Target (a DUF4258 domain-containing protein): MQEVSYNPVHCIRQTEEPEILVNFILSHHAEEKIIQRQISLKILQDILNNPEQILEEDGLKVYQGTFVAINNKTYLLRIYINDLVEPQKIVTLYVTSKLRKYRQLSNES

Starting design (an 88-residue minibinder): NNGEKYIERFMILRFRNEKTGKKLYFVIFIERIGNKISATLYLLDENGLTILKEIEKLDIGPGDDEEEIIQKLIDRAREIAKKELGLQ

Folding the sequences together gives this model.
Amino acid sequence: MQEVSYNPVHCIRQTEEPEILVNFILSHHAEEKIIQRQISLKILQDILNNPEQILEEDGLKVYQGTFVAINNKTYLLRIYINDLVEPQKIVTLYVTSKLRKYRQLSNES
Amino acid sequence: NNGEKYIERFMILRFRNEKTGKKLYFVIFIERIGNKISATLYLLDENGLTILKEIEKLDIGPGDDEEEIIQKLIDRAREIAKKELGLQ
């Protein structure tokens, strides 16, 4: 008798090992923008993992999505990524309140 | 060189006690100041959003393996998580 789909006991480990949730190279310019705009790591992670749109500009991927800032206003975060390197590199990022301007561009593309 | 500081890389880590659901978050930054590179481990808040405090900083010298230095900080985070979360 073969146990083809047997108990995955070997896959159950003691949980001392972390999950790596984010692993990116960050340019100095992008780091300055993150601090300047008070972008939390959670917002950055959420948009990188669940972008509302992914566009292409000048050979870079642009992950974008909205978030609600501390002042309760909604902003669009646009993250420029070089995904041809590992770890992927966040080249720069950009926060704007002009949501309609950038979403109209993606709709026409 | 005048040593402008910037962050070259970051990693967010989550440890979780599967039995209780309690979690602990850390971030490791790789920072450069002039010709010096260092890796710094920070404790994050309970949602993994805000840096609460610096835990440990290690220099990355010429000839050092960056991934090995990162692993040392992960080991340090594991020690803290084991105590705080009761991991096995």

The site centers on the target strand running from E19 to L26. The binder's first strand pairs with it through backbone hydrogen bonds from E8, F10, I12 and R14. At one end lies an acidic target loop containing E16, E17 and P18, and at the other are the helical target residues H28 and E31. Alongside, target L21, V22, L26, L41 and I90 form a hydrophobic surface, with target K42 and Q45 nearby.

All structures and outcomes here are computed, and none is measured in a laboratory. Each step compares one replacement with the reference, the best design up to that point. Residues belong to the binder unless identified as the target's.

## Step 1: R9I

R9, on the first strand, hydrogen-bonds to target N23 and rests against target I25 and P87. Owing to R9I, the complex is predicted to weaken, and the starting design remains the reference. The variant cannot be placed reliably on the target, so its contacts are unknown. Isoleucine suits a strand, but it probably lacks the reach and polar end that arginine uses here.

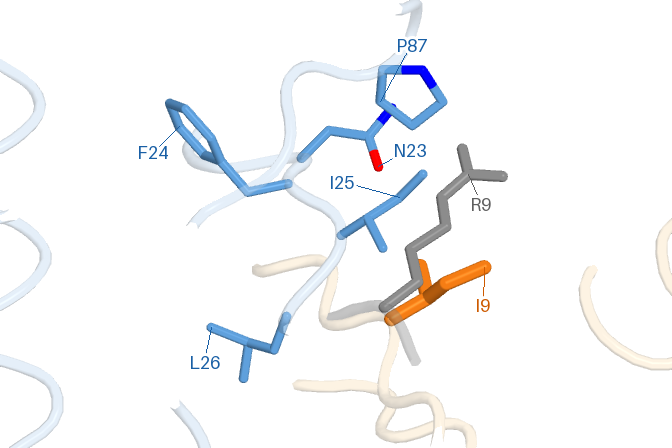
R9I beside target N23, I25 and P87, with the old side chain in gray, the new one in orange and target residues in blue. Dashes in these pictures mark polar contacts in a single prediction; a bond that most other predictions lack is treated as absent in the text.

## Step 2: Q88S

Q88S shortens the C-terminal residue, which only grazes target Q14 and E16. The replacement is predicted to be neutral for binding and is not carried forward. S88 makes no lasting contact with the target, which suggests that the glutamine contributes little.

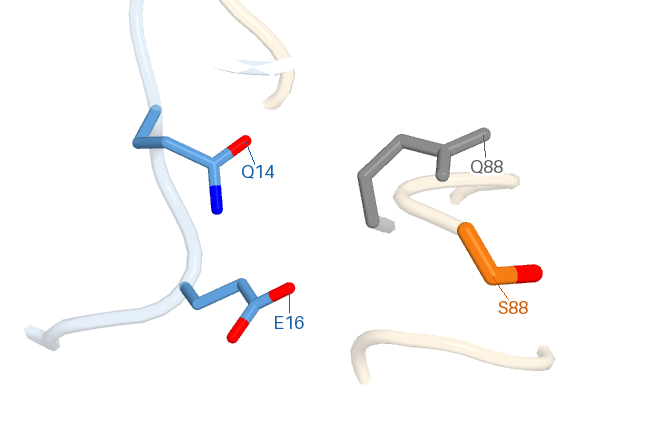
Q88S near target Q14 and E16.

## Step 3: L87M

L87M alters a loop residue that lies against target E16. Predicted binding stays put, and the reference keeps L87. Methionine lies against the same glutamate, so one nonpolar side chain of this size appears to serve as well as the other.

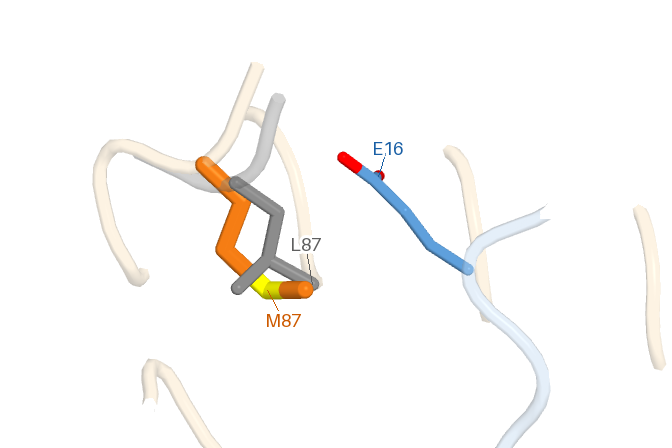
L87M beside target E16, with the old binder superimposed on the new pose.

## Step 4: R9H

R9H puts a histidine in place of the arginine that meets target N23, I25 and P87. In the computational screen, it is predicted to weaken binding, and R9 stays. No dependable bound arrangement emerges for the variant. Histidine can form hydrogen bonds but is shorter and mostly uncharged, so polarity alone seems insufficient here.

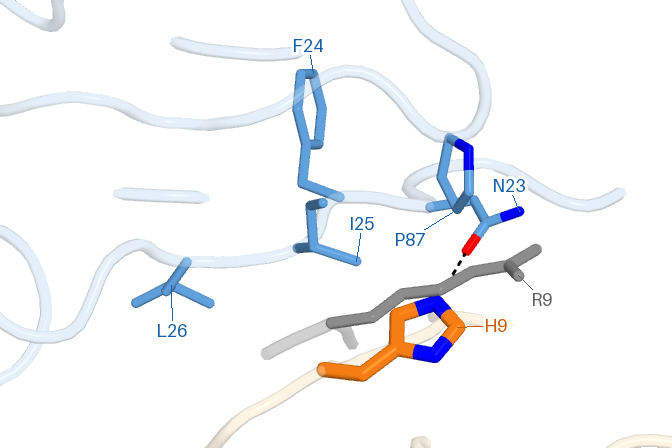
R9H with target N23 through L26 and P87.

## Step 5: F15W

F15W enlarges a first-strand ring that sits against target E16, E17 and P18. The variant's affinity is estimated to be higher than that of the reference, and it becomes the new reference. W15 keeps all three contacts and adds a hydrogen bond to the backbone of target E16. Elsewhere, L13 gains contact with target I20, while packing is lost between I12 and target L41 and between I74 and target P18. The likely advantage is that tryptophan offers the loop a broader face and a hydrogen-bond donor that phenylalanine's ring lacks.

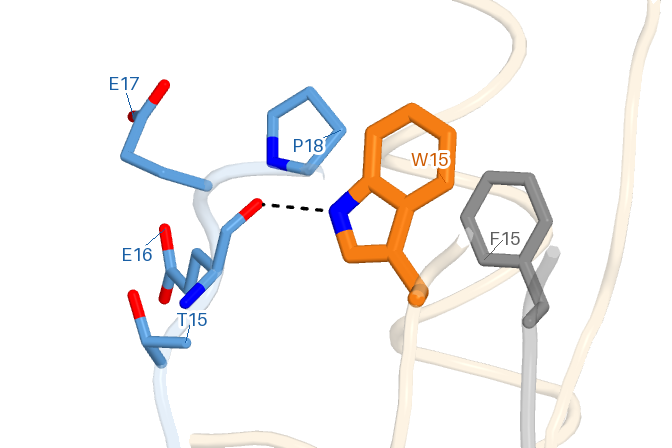
F15W against the target loop from T15 to P18.

## Step 6: E18K

E18K reverses the charge of a loop residue that has no persistent target contact in the reference. With this replacement, the modelled complex holds about as before, and E18 is retained. K18 reaches target T15, but this contact at the rim is apparently too peripheral to matter.

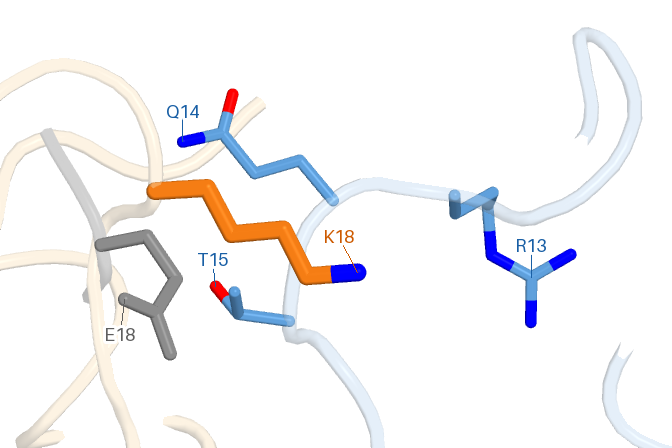
E18K near target R13, Q14 and T15.

## Step 7: R9S

R9S removes most of the side chain that bonds to target N23 and lies over target I25 and P87. The replacement is predicted to be strongly unfavorable for binding and is set aside. As with isoleucine and histidine, the variant's placement on the target is uncertain. All three lose arginine's length and charge, and serine may fare especially poorly because it also leaves very little surface for packing.

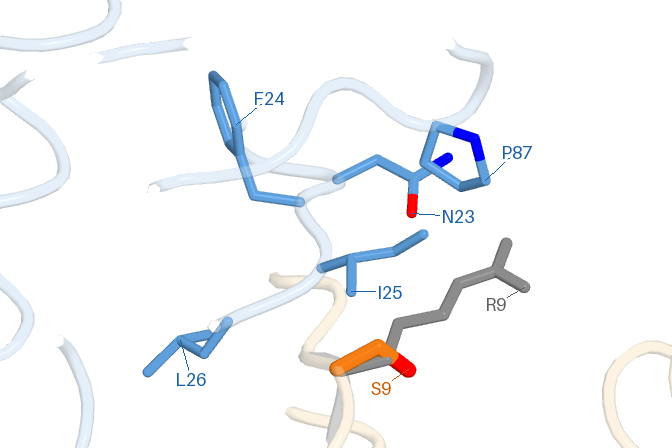
R9S facing target N23, I25 and P87.

## Step 8: R78K

R78K exchanges one basic residue for another on the binder's helix, where R78 forms a salt bridge with target E17. Computed binding stays level, and the reference keeps R78. K78 preserves the salt bridge, although W15 loses its packing against target E16. A positive charge seems to matter more here than the group that carries it.

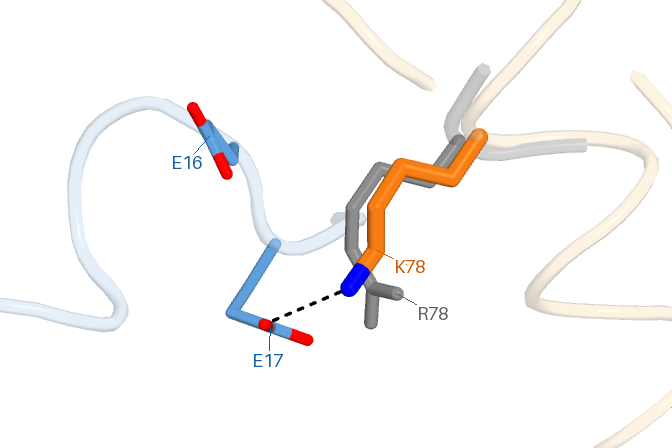
R78K opposite target E16 and E17.

## Step 9: L87A

L87A trims a leucine that, in the current reference, only brushes target T15. The screen predicts unchanged binding, and the replacement is not kept. A87 has no regular target contact, while W15 gains packing against target T15 and a hydrogen bond to its backbone. Together with L87M, this suggests that the interface depends little on the side chain at position 87.

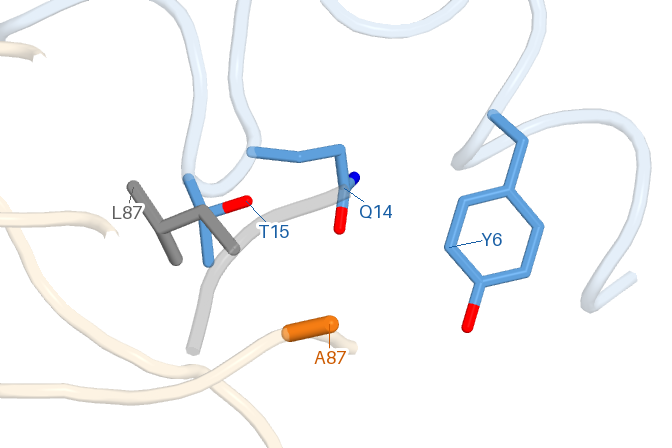
L87A with target Y6, Q14 and T15.

## Step 10: I74M

I74M places a more flexible side chain at a helix position in marginal contact with target P18. The variant's affinity is estimated to be close to that of the reference, which keeps I74. M74 touches the proline just as lightly, and M11 picks up a contact with target I20. The extra reach at position 74 apparently brings no closer fit.

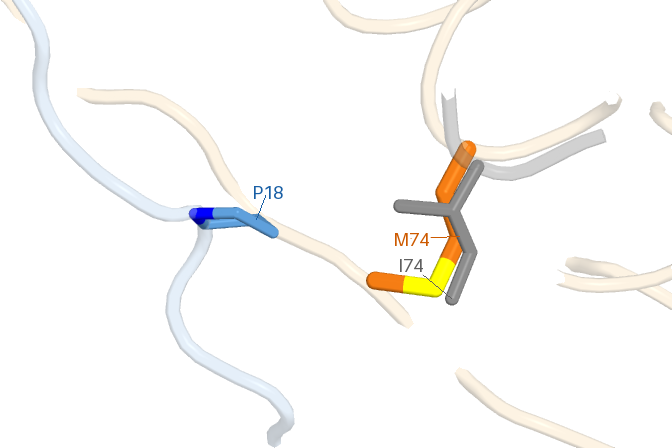
I74M near target P18.

## Step 11: Y6R

Y6R changes the beginning of the first strand, where the tyrosine skims target H28 and E31. Owing to this replacement, the complex is predicted to strengthen, and R6 joins W15 in the reference. The arginine settles against both target residues. Its flexible chain may fit the surface better than a rigid ring, and its charge may complement target E31, although no salt bridge is seen.

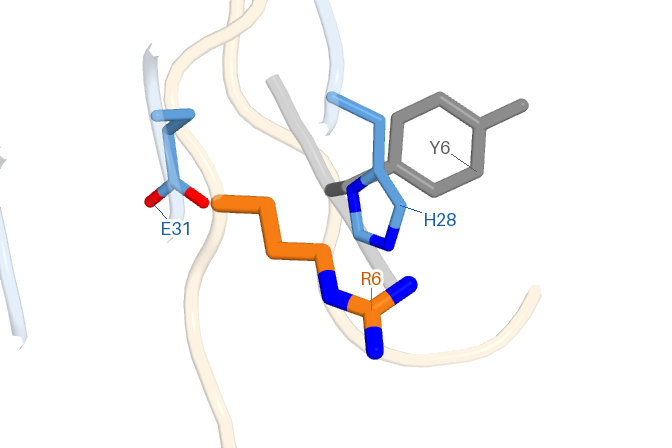
Y6R alongside target H28 and E31.

## Step 12: V27W

V27W introduces a large ring on the second strand, where valine lightly touches target L41. It is predicted to be strongly unfavorable for binding, so V27 stays. W27 presses against target L41, but F10 loses its own contact with that leucine. R16 gains a salt bridge with target E19. A plausible reading is that the ring crowds a hydrophobic cluster and displaces F10, at a cost the new contacts cannot repay.

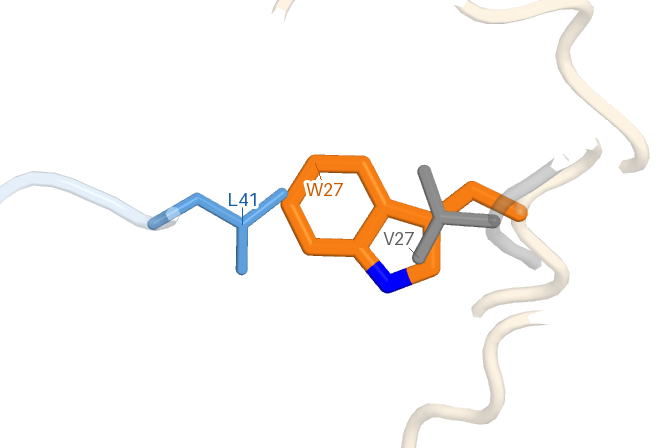
V27W next to target L41.

## Step 13: G48D

G48D adds an acidic side chain to a loop glycine whose backbone hydrogen-bonds to target Q45. Predicted binding goes up sharply, and the reference now carries D48 with R6 and W15. The hydrogen bond is no longer seen, and D48 makes only glancing contact with target K42. These contacts do not explain so large a gain. Attraction to the lysine or a change in loop shape may contribute.

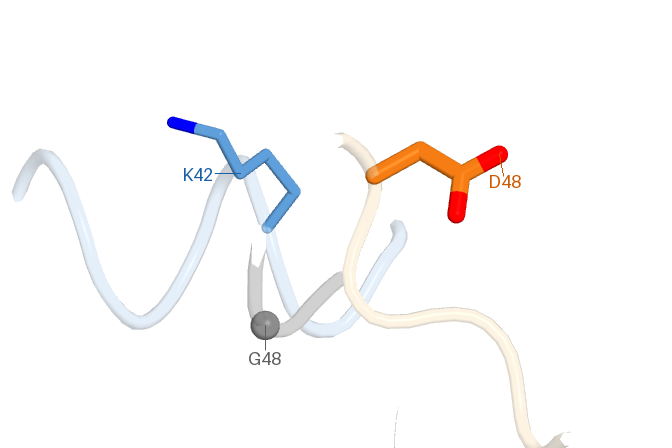
G48D near target K42, with the old binder superimposed on the new pose.

## Step 14: K19H

K19H replaces a loop lysine that just reaches target Q14. The screen predicts no appreciable change in binding, and K19 is retained. H19 has no consistent target contact, so the lysine's slight touch appears dispensable.

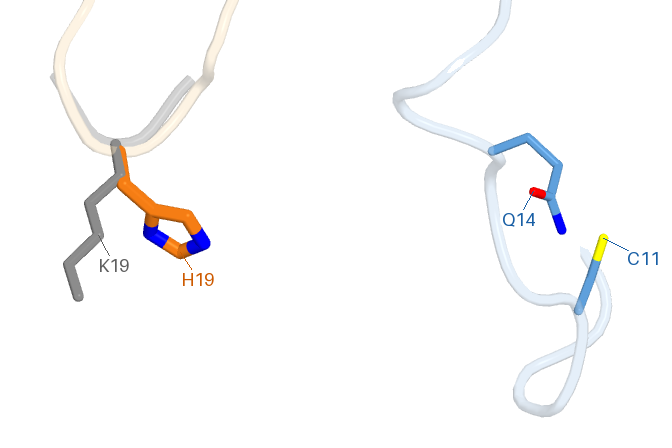
K19H with target C11 and Q14.

## Step 15: K5R

K5R conserves the charge of a loop residue in faint contact with target E31. The variant's estimated affinity is similar to that of the reference, and it is not adopted. R5 meets the glutamate just as faintly. Unlike its neighbor at position 6, it probably sits too far out to pack against the target.

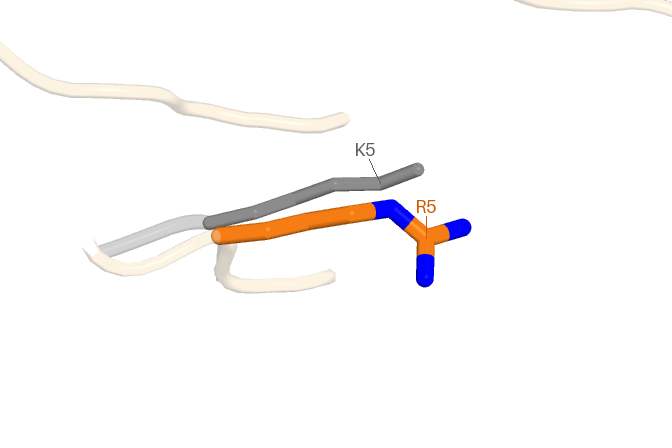
K5R, with no target residue close enough to be drawn.

## Step 16: K19N

K19N puts a small neutral amide in place of the lysine that grazes target Q14. With it, the complex is expected to hold as before, and the reference is unchanged. N19 forms no stable contact with the target. The agreement with K19H suggests that neither charge nor length matters much at this position.

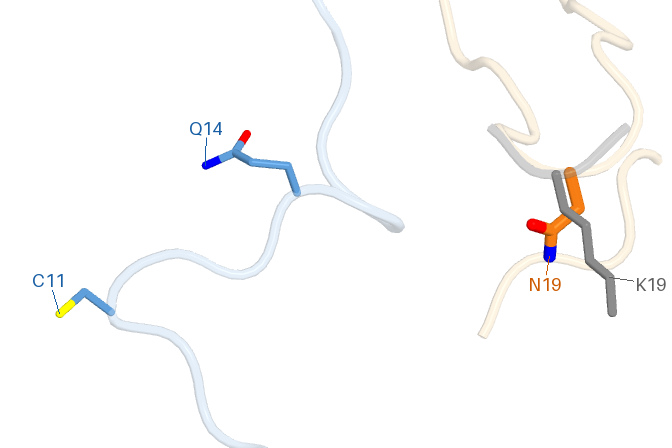
K19N with target C11 and Q14.

## Step 17: M11Y

M11Y places an aromatic ring in the middle of the first strand, where methionine rests on target N23. The replacement is predicted to be highly unfavorable for binding, and M11 stays. Y11 rests on the same asparagine, so the contacts alone do not account for the drop. One possibility is that the bulky, rigid ring fits poorly over the paired strands, where methionine can adapt.

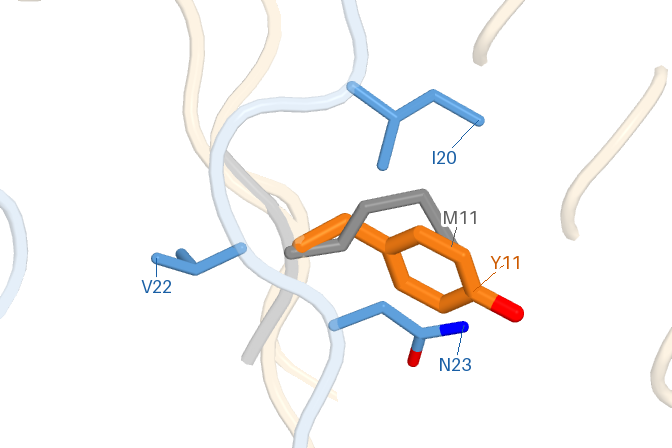
M11Y across from target I20, V22 and N23.

## Step 18: N47E

N47E adds a negative charge next to D48, at a loop position that only brushes target K42. Modelled binding stays where it is, and N47 is kept. E47 remains in marginal contact with the lysine, which suggests that further acidity in this loop adds little.

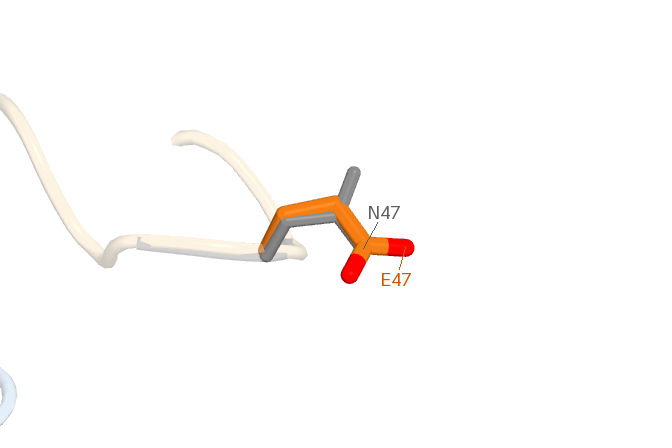
N47E, with no target residue near enough to be shown.

## The resulting design and the target's preferences

The best design of the series carries Y6R, F15W and G48D. It is predicted to bind far better than the starting design, and its interface is modelled with confidence.

Final sequence: NNGEKRIERFMILRWRNEKTGKKLYFVIFIERIGNKISATLYLLDENDLTILKEIEKLDIGPGDDEEEIIQKLIDRAREIAKKELGLQ

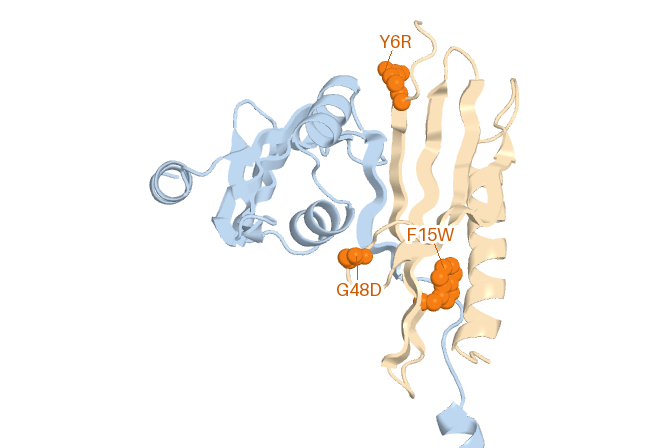
The whole final complex, with the target in pale blue, the binder in pale orange and the side chains that differ from the start as orange spheres.

The predictions favor a binder strand that pairs with target E19 to L26 through the backbone at positions 8, 10, 12 and 14. Hydrophobic F10 and I12 cover the target's nonpolar surface, supported by Y25 at target L21 and by V27, F29, L44 and L49 around target L41. Position 9 favors a long arginine that bonds to target N23, and position 11 favors flexible methionine over tyrosine.

At the target's acidic end, the favored arrangement is a tryptophan at position 15 with basic side chains around it: R14 and R16 for target E19, arginine or lysine at position 78 for target E17, and K82 for target E16. Elsewhere, the predictions favor arginine at position 6 near target H28 and E31, and aspartate at position 48 near target K42.

The replacements tried at positions 5, 18, 19, 47, 74, 87 and 88 make little predicted difference. The changes to avoid, on these predictions, are shorter, uncharged side chains at position 9 and large aromatic rings at positions 11 and 27.